The starting design is an antibody Fv set against a molybdenum cofactor carrier protein from Actinomycetes.

Target sequence: MRRIHRVVSGGQSGADRAGLDAAVAAGVEYGGWCPAGGWAEDYPCAPGLLADYPGLREAPGSDPSLRTYLNVRDSHATLIIGDQGVRHGNWCSPGTDLTIRTAGALGRPLLRDSGDPAEVERWLSGLGYQLTLNVAGPRESEQPGLYERARVVLGALLGHS

Starting design: VH: EVQLVESGGGLVQPGRSLRLSCAASGFTFSDYAMHWARQVPGKGLEWVSGINPDGDSTEYADSVKGRFAMSRDNAKNSLYLEMNSLRTEDTALYYCAKDLGGGGGTYAFVMDVWGQGTTVTVSS VL: DIQMTQSPSSLSASVGDRVTITCRASQSILDLLSWYQQKPGKAPKLLINSASTLQSGVPPWFSGSGSGTDFTLTISSLQPEDFATYYCQQLLKNPLTFGQGTKVEIK

Predicted structure:
């Protein structure tokens, strides 16, 4: 019985994308809500992400807040990989802030990644089995190298054959 | 028992400054975001400002932005609001409030425990 | 800013009455809305988080519903201790705006 049964994300470059790709590589189900039109910064034109990630569903609008809310709601736990510096007047980047606020409001477990897969495994061990894990984080353009870092963390969490 | 005790209110003239304090106890203060809210006599509630658990990020209502500064001292379990360039419309009962979220870096923007408030009166 | 409009601004009711208070947001706030109760001379008390989740210690005759822009607080059988002012607050983005309040008075 796997601890993580399913990985969901918004499909954006960076941590989101790494979540989907790590799940595929490990034979773990993927899904999640993406913006209407399948938009991501490296998929600017419809059908966007859906051409390469048909397991995603379009949120009923293009507002990032909607798909972010839905991915937190429709998961057991959220892992944020990567951490933007906090701007004056903002608690986190707008996307990360919304993810954290939504998890807090809905009472969903959330961990902000330290880069240590063992920390993530300890956290998940307290949550049970057959989990749907939401993977979130900055865009690749906001933190270059984040995709590869996230792939390492998620490969460790999902890997075994 | 979570307790929040505000102090520092008083009567001040327009254009002057005042500093409010909130002493927190009964919880691990540094794990929680904190808020200030106010209530004008005879009117409703207004969120004033919020600060993250580490104290390095703040947000403000448009009506006070640029005039008020929120801060916290996690070693002293204390929250502060520096109110500058006060106006008569800042007259209110000011509440300190704890955010519902905590642990794992979460916050909810939901104020689950409120202090008793401290009164600020701005008049000539 | 997201405006929150409550209806009615006040109402009179008797013990045992069913009371319904509505809150409308100027844009969708998903289900990110809280309800507070405030008795005279007291600080506000959180009743409901995320539109429908009752907080610990809140009586079972309170309930919340709605999503998007339209939300309702229901008191299914009003008790003497429930005469108070009720506020909604949106939780989607700063500034965290409150509704104007609804005062529930003894008829």
């Amino acid at each position: 019985m796997r601890r993580i049964h399913r990985v969901v994300s918004g499909g954006q470059s960076g941590a989101d994308r790494a979540g989907l790709d790590a799940a595929v590589a490990a034979g773990v189900e993927y899904g999640g809500w993406c913006p209407a039109g399948g938009w991501a910064e490296d998929y600017p034109c419809a059908p966007g992400l859906l051409a390469d990630y048909p397991g995603l569903r379009e949120a009923p609008g293009s507002d990032p807040s909607l798909r972010t809310y839905l991915n937190v709601r429709d998961s057991h736990a959220t892992l944020i990989i990567g951490d933007q510096g906090v701007r004056h007047g903002n608690w986190c980047s707008p996307g990360t802030d919304l993810t954290i606020r939504t998890a807090g409001a809905l009472g969903r477990p959330l961990l902000r990644d330290s880069g240590d897969p063992a920390e993530v495994e300890r956290w998940l061990s307290g949550l049970g089995y057959q989990l749907t894990l939401n993977v979130a984080g900055p865009r690749e353009s906001e933190q270059p190298g984040l995709y590869e870092r996230a792939r390492v963390v998620l490969g460790a969490l999902l890997g075994h054959s | 028992e979570v307790q929040l005790v505000e102090s520092g209110g008083g009567l001040v003239q327009p254009g002057r400054s005042l500093r409010l304090s909130c002493a927190a106890s009964g919880f691990t203060f540094s794990d929680y975001a904190m808020h200030w809210a106010r209530q004008v006599p005879g009117k409703g509630l207004e969120w004033v400002s919020g600060i993250n658990p580490d104290g390095d990020s703040t947000e403000y209502a448009d009506s006070v932005k640029g005039r008020f500064a929120m801060s916290r001292d996690n070693a002293k379990n204390s929250l502060y609001l520096e109110m500058n360039s006060l106006r008569t419309e800042d007259t209110a009962l000011y509440y300190c409030a704890k955010d519902l979220g905590g642990g794992g870096g979460t916050y909810a923007f939901v104020m689950d425990v409120w202090g008793q408030g401290t009164t600020v009166t701005v008049s000539s | 800013d997201i405006q929150m409009t409550q209806s009615p601004s006040s109402l009179s009711a008797s013990v045992g009455d069913r009371v319904t208070i509505t809150c409308r947001a100027s844009q969708s706030i998903l289900d990110l809305l809280s309800w507070y109760q405030q008795k005279p001379g007291k600080a506000p008390k959180l009743l409901i988080n995320s539109a429908s989740t009752l907080q610990s210690g809140v009586p079972p005759w309170f309930s919340g519903s709605g999503s998007g822009t339209d939300f309702t607080l229901t008191i299914s059988s009003l008790q003497p201790e429930d005469f108070a002012t009720y506020y909604c607050q949106q939780l989607l983005k700063n500034p965290l705006t409150f509704g104007q309040g609804t005062k529930v008075e003894i008829k």

Every structure and every effect on binding described here is a computational prediction, with nothing measured. Numbering runs sequentially along each chain, not by an antibody scheme.

The heavy chain gathers around W91, a tryptophan in a target loop, while CDR-H3 lies along the target helix bearing D97, I100, R101 and G104. The light chain hydrogen bonds to R101 and A105 on that helix, and its CDR-L1 rests on target L66 and Y69. Each variant is compared with the parent, meaning the best design up to that point.

The first variant pairs heavy A33R with light L30V. Heavy A33, in CDR-H1, sits against target W91, and light L30, in CDR-L1, leans on target L66 and Y69. It ranks lower than the parent and has no reliable pose. Arginine may crowd the tryptophan, or valine may fall short of its partners, but the two effects cannot be separated.

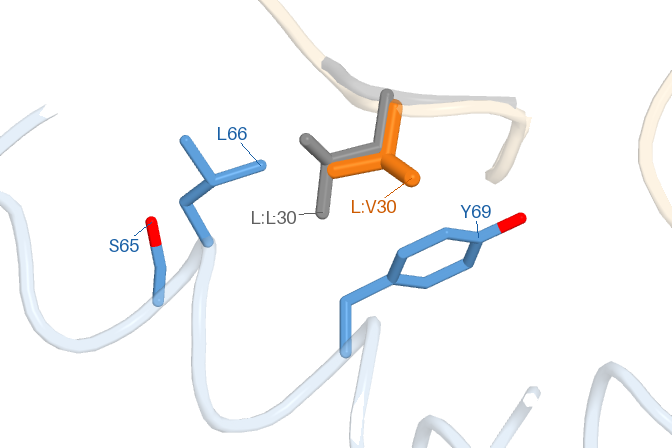
Light L30V near target S65, L66 and Y69, with the variant laid onto the parent's pose (old side chain gray, new one orange, target residues blue). Dashes in these pictures mark polar contacts in a single prediction; some don't hold up in repeat predictions, and the text doesn't count them.

Next come heavy Y107N and light D31E. The CDR-H3 tyrosine contacts target W91, I100 and R101 and hydrogen bonds to D97, while the CDR-L1 aspartate both touches and hydrogen bonds to target Y69. The pair ranks lower, again without a trustworthy placement. Losing a ring that bridges the target's loop and helix is a plausible cause, though the longer acid could share the blame.

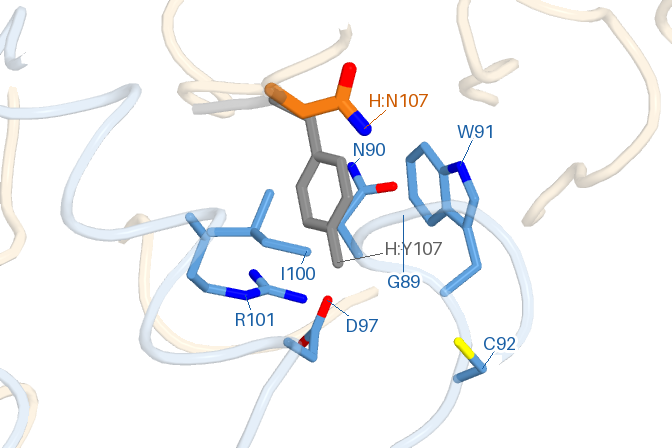
Heavy Y107N with target W91, D97, I100 and R101.

Heavy A108V changes a CDR-H3 alanine that lies against target G104. This mutation ranks lower, and the complex becomes uncertain. Glycine lets a partner come very close to a helix, so there is probably room for a methyl group but not for a branched side chain.

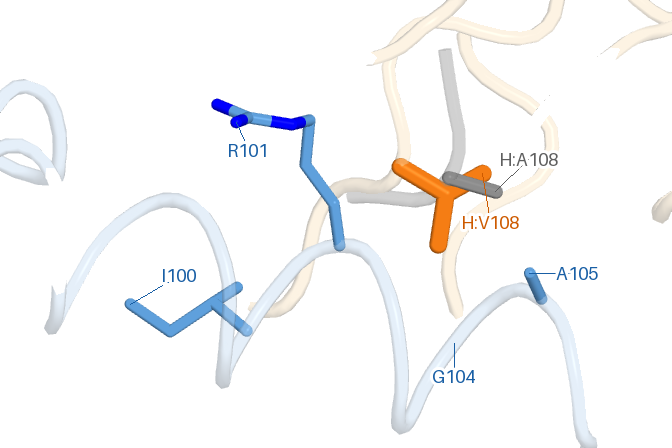
Heavy A108V with target I100, R101, G104 and A105.

One position along, heavy F109M replaces a phenylalanine that touches target W91 and R101. The variant ranks higher and becomes the parent. Methionine keeps both contacts, although the light L92 backbone loses its hydrogen bond to R101. A flexible hydrophobic chain may fit between these bulky target residues more comfortably than a rigid ring.

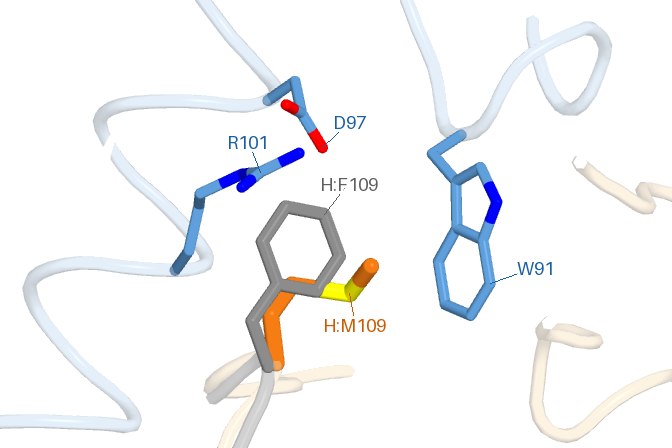
Heavy F109M with target W91, D97 and R101.

Light D31K reverses the charge of the aspartate that rests on and hydrogen bonds to target Y69. It ranks higher, so the lysine is carried forward. Contact with the tyrosine remains, but the hydrogen bond is gone. That bond is evidently dispensable, and the contacts do not explain the gain.

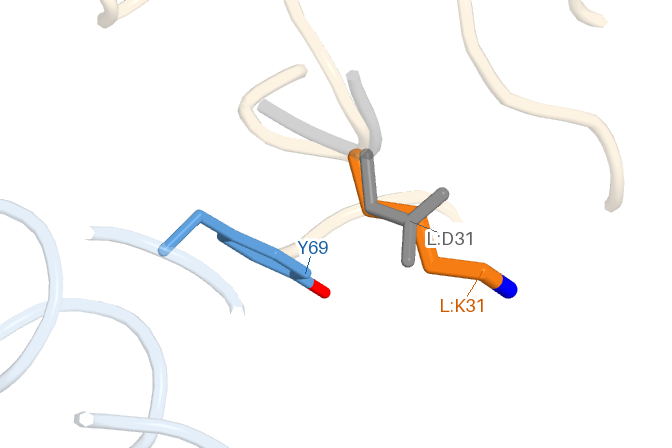
Light D31K beside target Y69.

In CDR-L3, light L96A trims a leucine that only grazes target R101. The result ranks lower. Alanine makes no consistent contact with the target. Since the leucine contributed so little directly, its role may be to support the surrounding loops where the heavy and light chains meet.

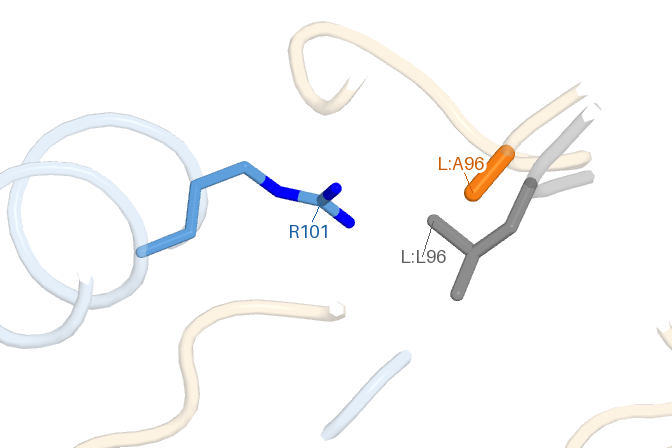
Light L96A near target R101.

Light N94I, in the same loop, swaps out an asparagine that hydrogen bonds to target R101. This one ranks far lower. Isoleucine has no lasting hold on the target, and its side chain cannot accept a hydrogen bond, so the likely cost is leaving the arginine's charged tip short of a polar partner.

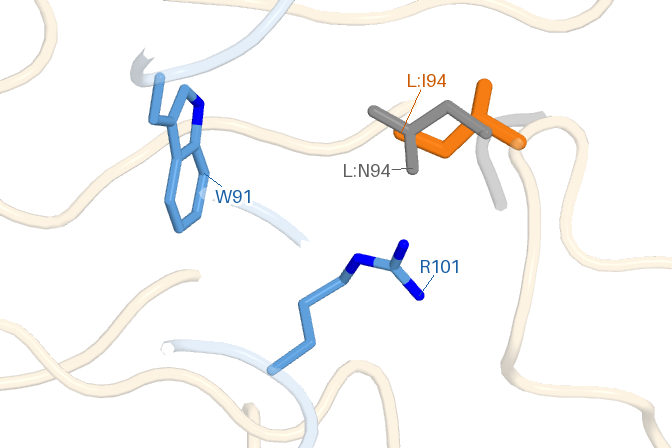
Light N94I with target W91 and R101.

Light S50A removes the CDR-L2 hydroxyl that hydrogen bonds to the backbone of target A105. The ranking is essentially unchanged, and the parent keeps its serine. Alanine just brushes target A105 and L106. The lost bond seems to be worth little, perhaps because light N49 also bonds to that backbone.

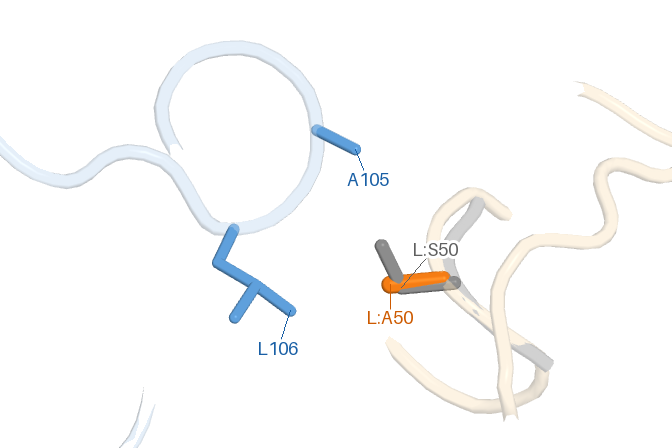
Light S50A with target A105 and L106.

Light N94D returns to the asparagine bonded to target R101, substituting an acid of similar shape. It ranks about level with the parent and is not kept. Aspartate forms a salt bridge with R101 and a hydrogen bond to target W91. Together with the isoleucine result, this suggests that the position needs an acceptor, while a full charge adds little, possibly because it costs more to strip of water.

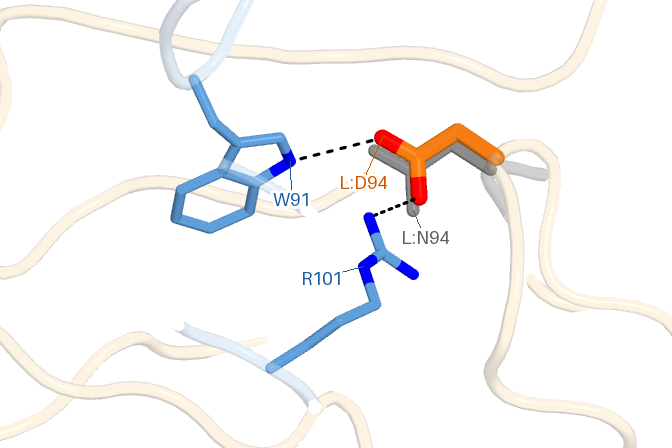
Light N94D with target W91 and R101.

Heavy N52R arrives together with light K93S. The CDR-H2 asparagine lies against target W91, and the CDR-L3 lysine has only glancing contact with target R101. The combination ranks lower. Serine is just as peripheral as lysine was. The new arginine keeps the W91 contact and hydrogen bonds to that residue's backbone, but it also comes close to target R112. Repulsion between like charges is a reasonable suspect, though neither mutation is tested alone.

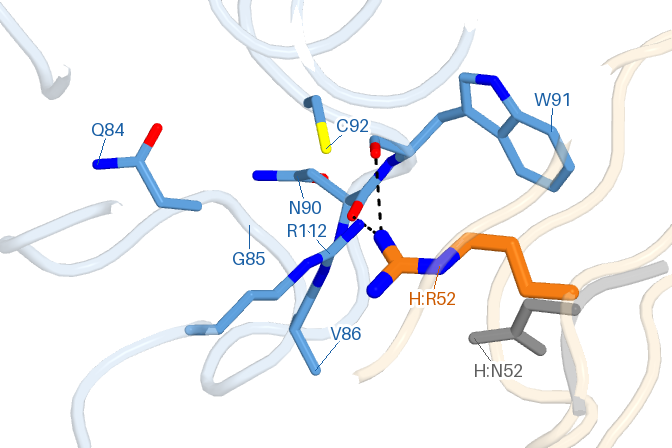
Heavy N52R with target N90, W91, C92 and R112.

Light L30A and light K31N alter neighbors in CDR-L1, where the parent's leucine covers target S65, L66 and Y69 and its lysine lies against Y69. The variant ranks far lower, with no dependable pose to inspect. Both side chains get shorter, which probably removes much of the nonpolar surface that meets this patch.

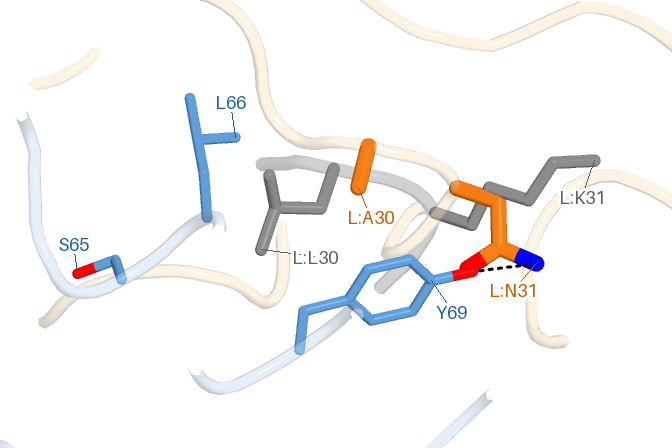
Light L30A and K31N with target S65, L66 and Y69.

Light L30G, on its own, takes away the whole side chain that covers target S65, L66 and Y69. It ranks far below the parent. Glycine hardly reaches L66 and Y69, and light N94 loses its bond to target R101. Contacts appear elsewhere: heavy T106 meets target I100, light Q27 hydrogen bonds to target D63, and the light K31 backbone bonds to Y69. These apparently cannot replace the leucine's hydrophobic packing, and glycine may also loosen the loop.

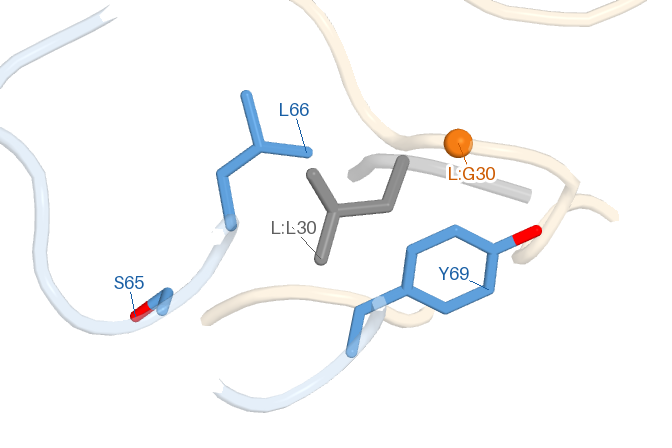
Light L30G with target S65, L66 and Y69.

Light L92I and light K93E change the edge of CDR-L3, where the leucine skims target L98 and R101 and the lysine skims R101. Together they rank higher, and both pass into the parent. The contacts remain just as faint, so they offer no explanation. Exchanging a positive charge for a negative one near R101 could help at a distance, but the isoleucine might equally be responsible.

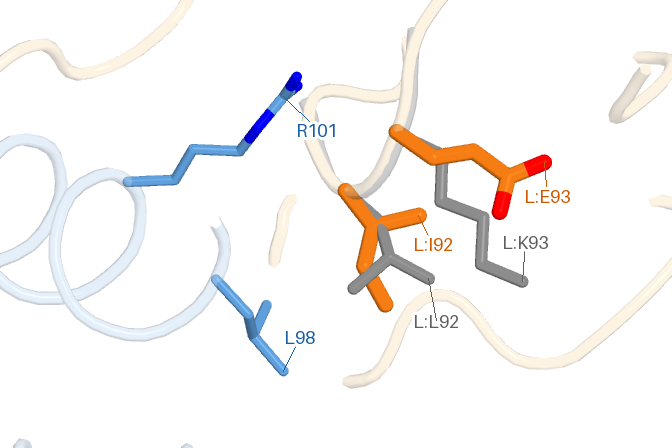
Light L92I and K93E with target L98 and R101.

Another CDR-L3 variant combines light L91I and light I92Q. In the parent, the backbone of light L91 hydrogen bonds to target R101, and light I92 lightly touches target L98 and R101. This ranks lower. Both new residues make backbone hydrogen bonds to R101, so the contacts alone do not account for the drop. The changed side chains may pack less well within the antibody.

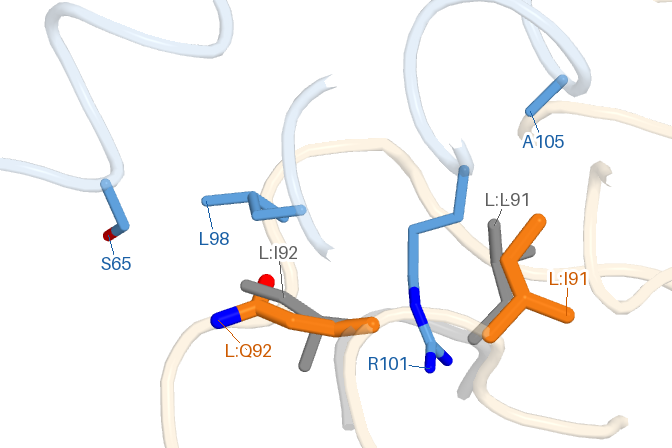
Light L91I and I92Q with target S65, L98, R101 and A105.

In CDR-H2, heavy G50A and heavy N52E replace a glycine at the fringe of target W91 and the asparagine that rests on it. The variant ranks higher and takes over as parent. Both new residues pack against W91, and the glutamate forms salt bridges with target R87 and R112. The backbones of heavy G104 and G105 now hydrogen bond to R112, and heavy Y107 to W91, while heavy A33 loses contact with the tryptophan. Charge complementarity fits the earlier result with arginine at heavy 52, although the alanine's added methyl group may contribute too.

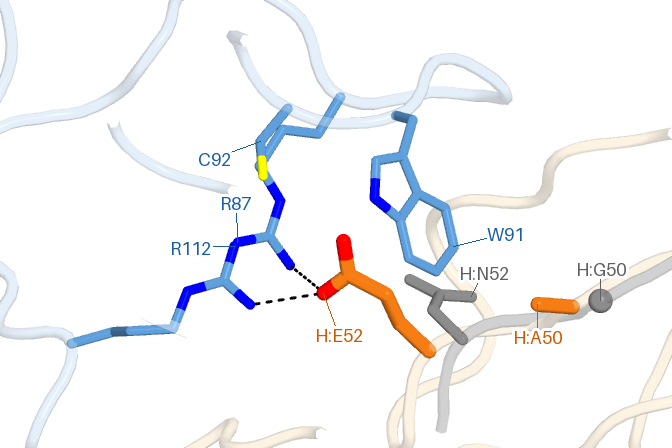
Heavy N52E and G50A with target R87, W91, C92 and R112.

Heavy E52F is then combined with light I92L. The glutamate bridges target R87 and R112 and touches W91, while the isoleucine makes marginal contact with target L98 and R101. This pair ranks far lower. The restored leucine is similarly marginal, but phenylalanine finds no stable contact. Heavy A50 and S57 also come away from W91, and heavy S57 loses its bond to the target N90 backbone. Replacing the acid with a bulky, uncharged ring is the likelier cause, though it is not isolated.

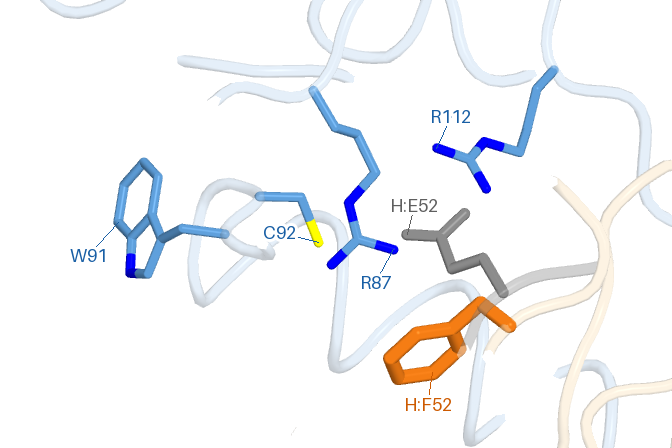
Heavy E52F with target R87, W91, C92 and R112.

The best design overall therefore carries heavy G50A, N52E and F109M with light D31K, L92I and K93E. It ranks far higher than the start, and its interface is predicted with confidence.

Final design: VH: EVQLVESGGGLVQPGRSLRLSCAASGFTFSDYAMHWARQVPGKGLEWVSAIEPDGDSTEYADSVKGRFAMSRDNAKNSLYLEMNSLRTEDTALYYCAKDLGGGGGTYAMVMDVWGQGTTVTVSS VL: DIQMTQSPSSLSASVGDRVTITCRASQSILKLLSWYQQKPGKAPKLLINSASTLQSGVPPWFSGSGSGTDFTLTISSLQPEDFATYYCQQLIENPLTFGQGTKVEIK

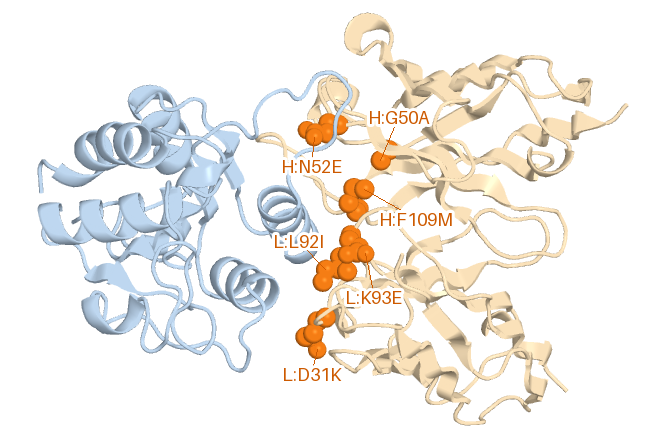
The whole final complex, with the target pale blue, the binder pale orange and side chains that differ from the start as orange spheres.

For this target, the predictions favor a binder that surrounds W91 and follows the adjacent helix closely. That means tyrosine at heavy 107 to span loop and helix, a small residue at heavy 108 opposite target G104, and methionine over phenylalanine at heavy 109. Target R101 is best met by an acceptor at light 94, either asparagine or aspartate, with leucine retained at light 96. Target L66 and Y69 call for a substantial hydrophobic side chain at light 30, and lysine is preferred to aspartate at light 31.

On evidence from paired mutations, the predictions also favor alanine at heavy 50, isoleucine and glutamate at light 92 and 93, and an acid at heavy 52, which joins heavy D54 in facing the basic patch of target R87 and R112. They argue against positive charge or aromatic bulk at heavy 52, extra volume at heavy 108, a hydrophobic residue at light 94, and shrinking light 30.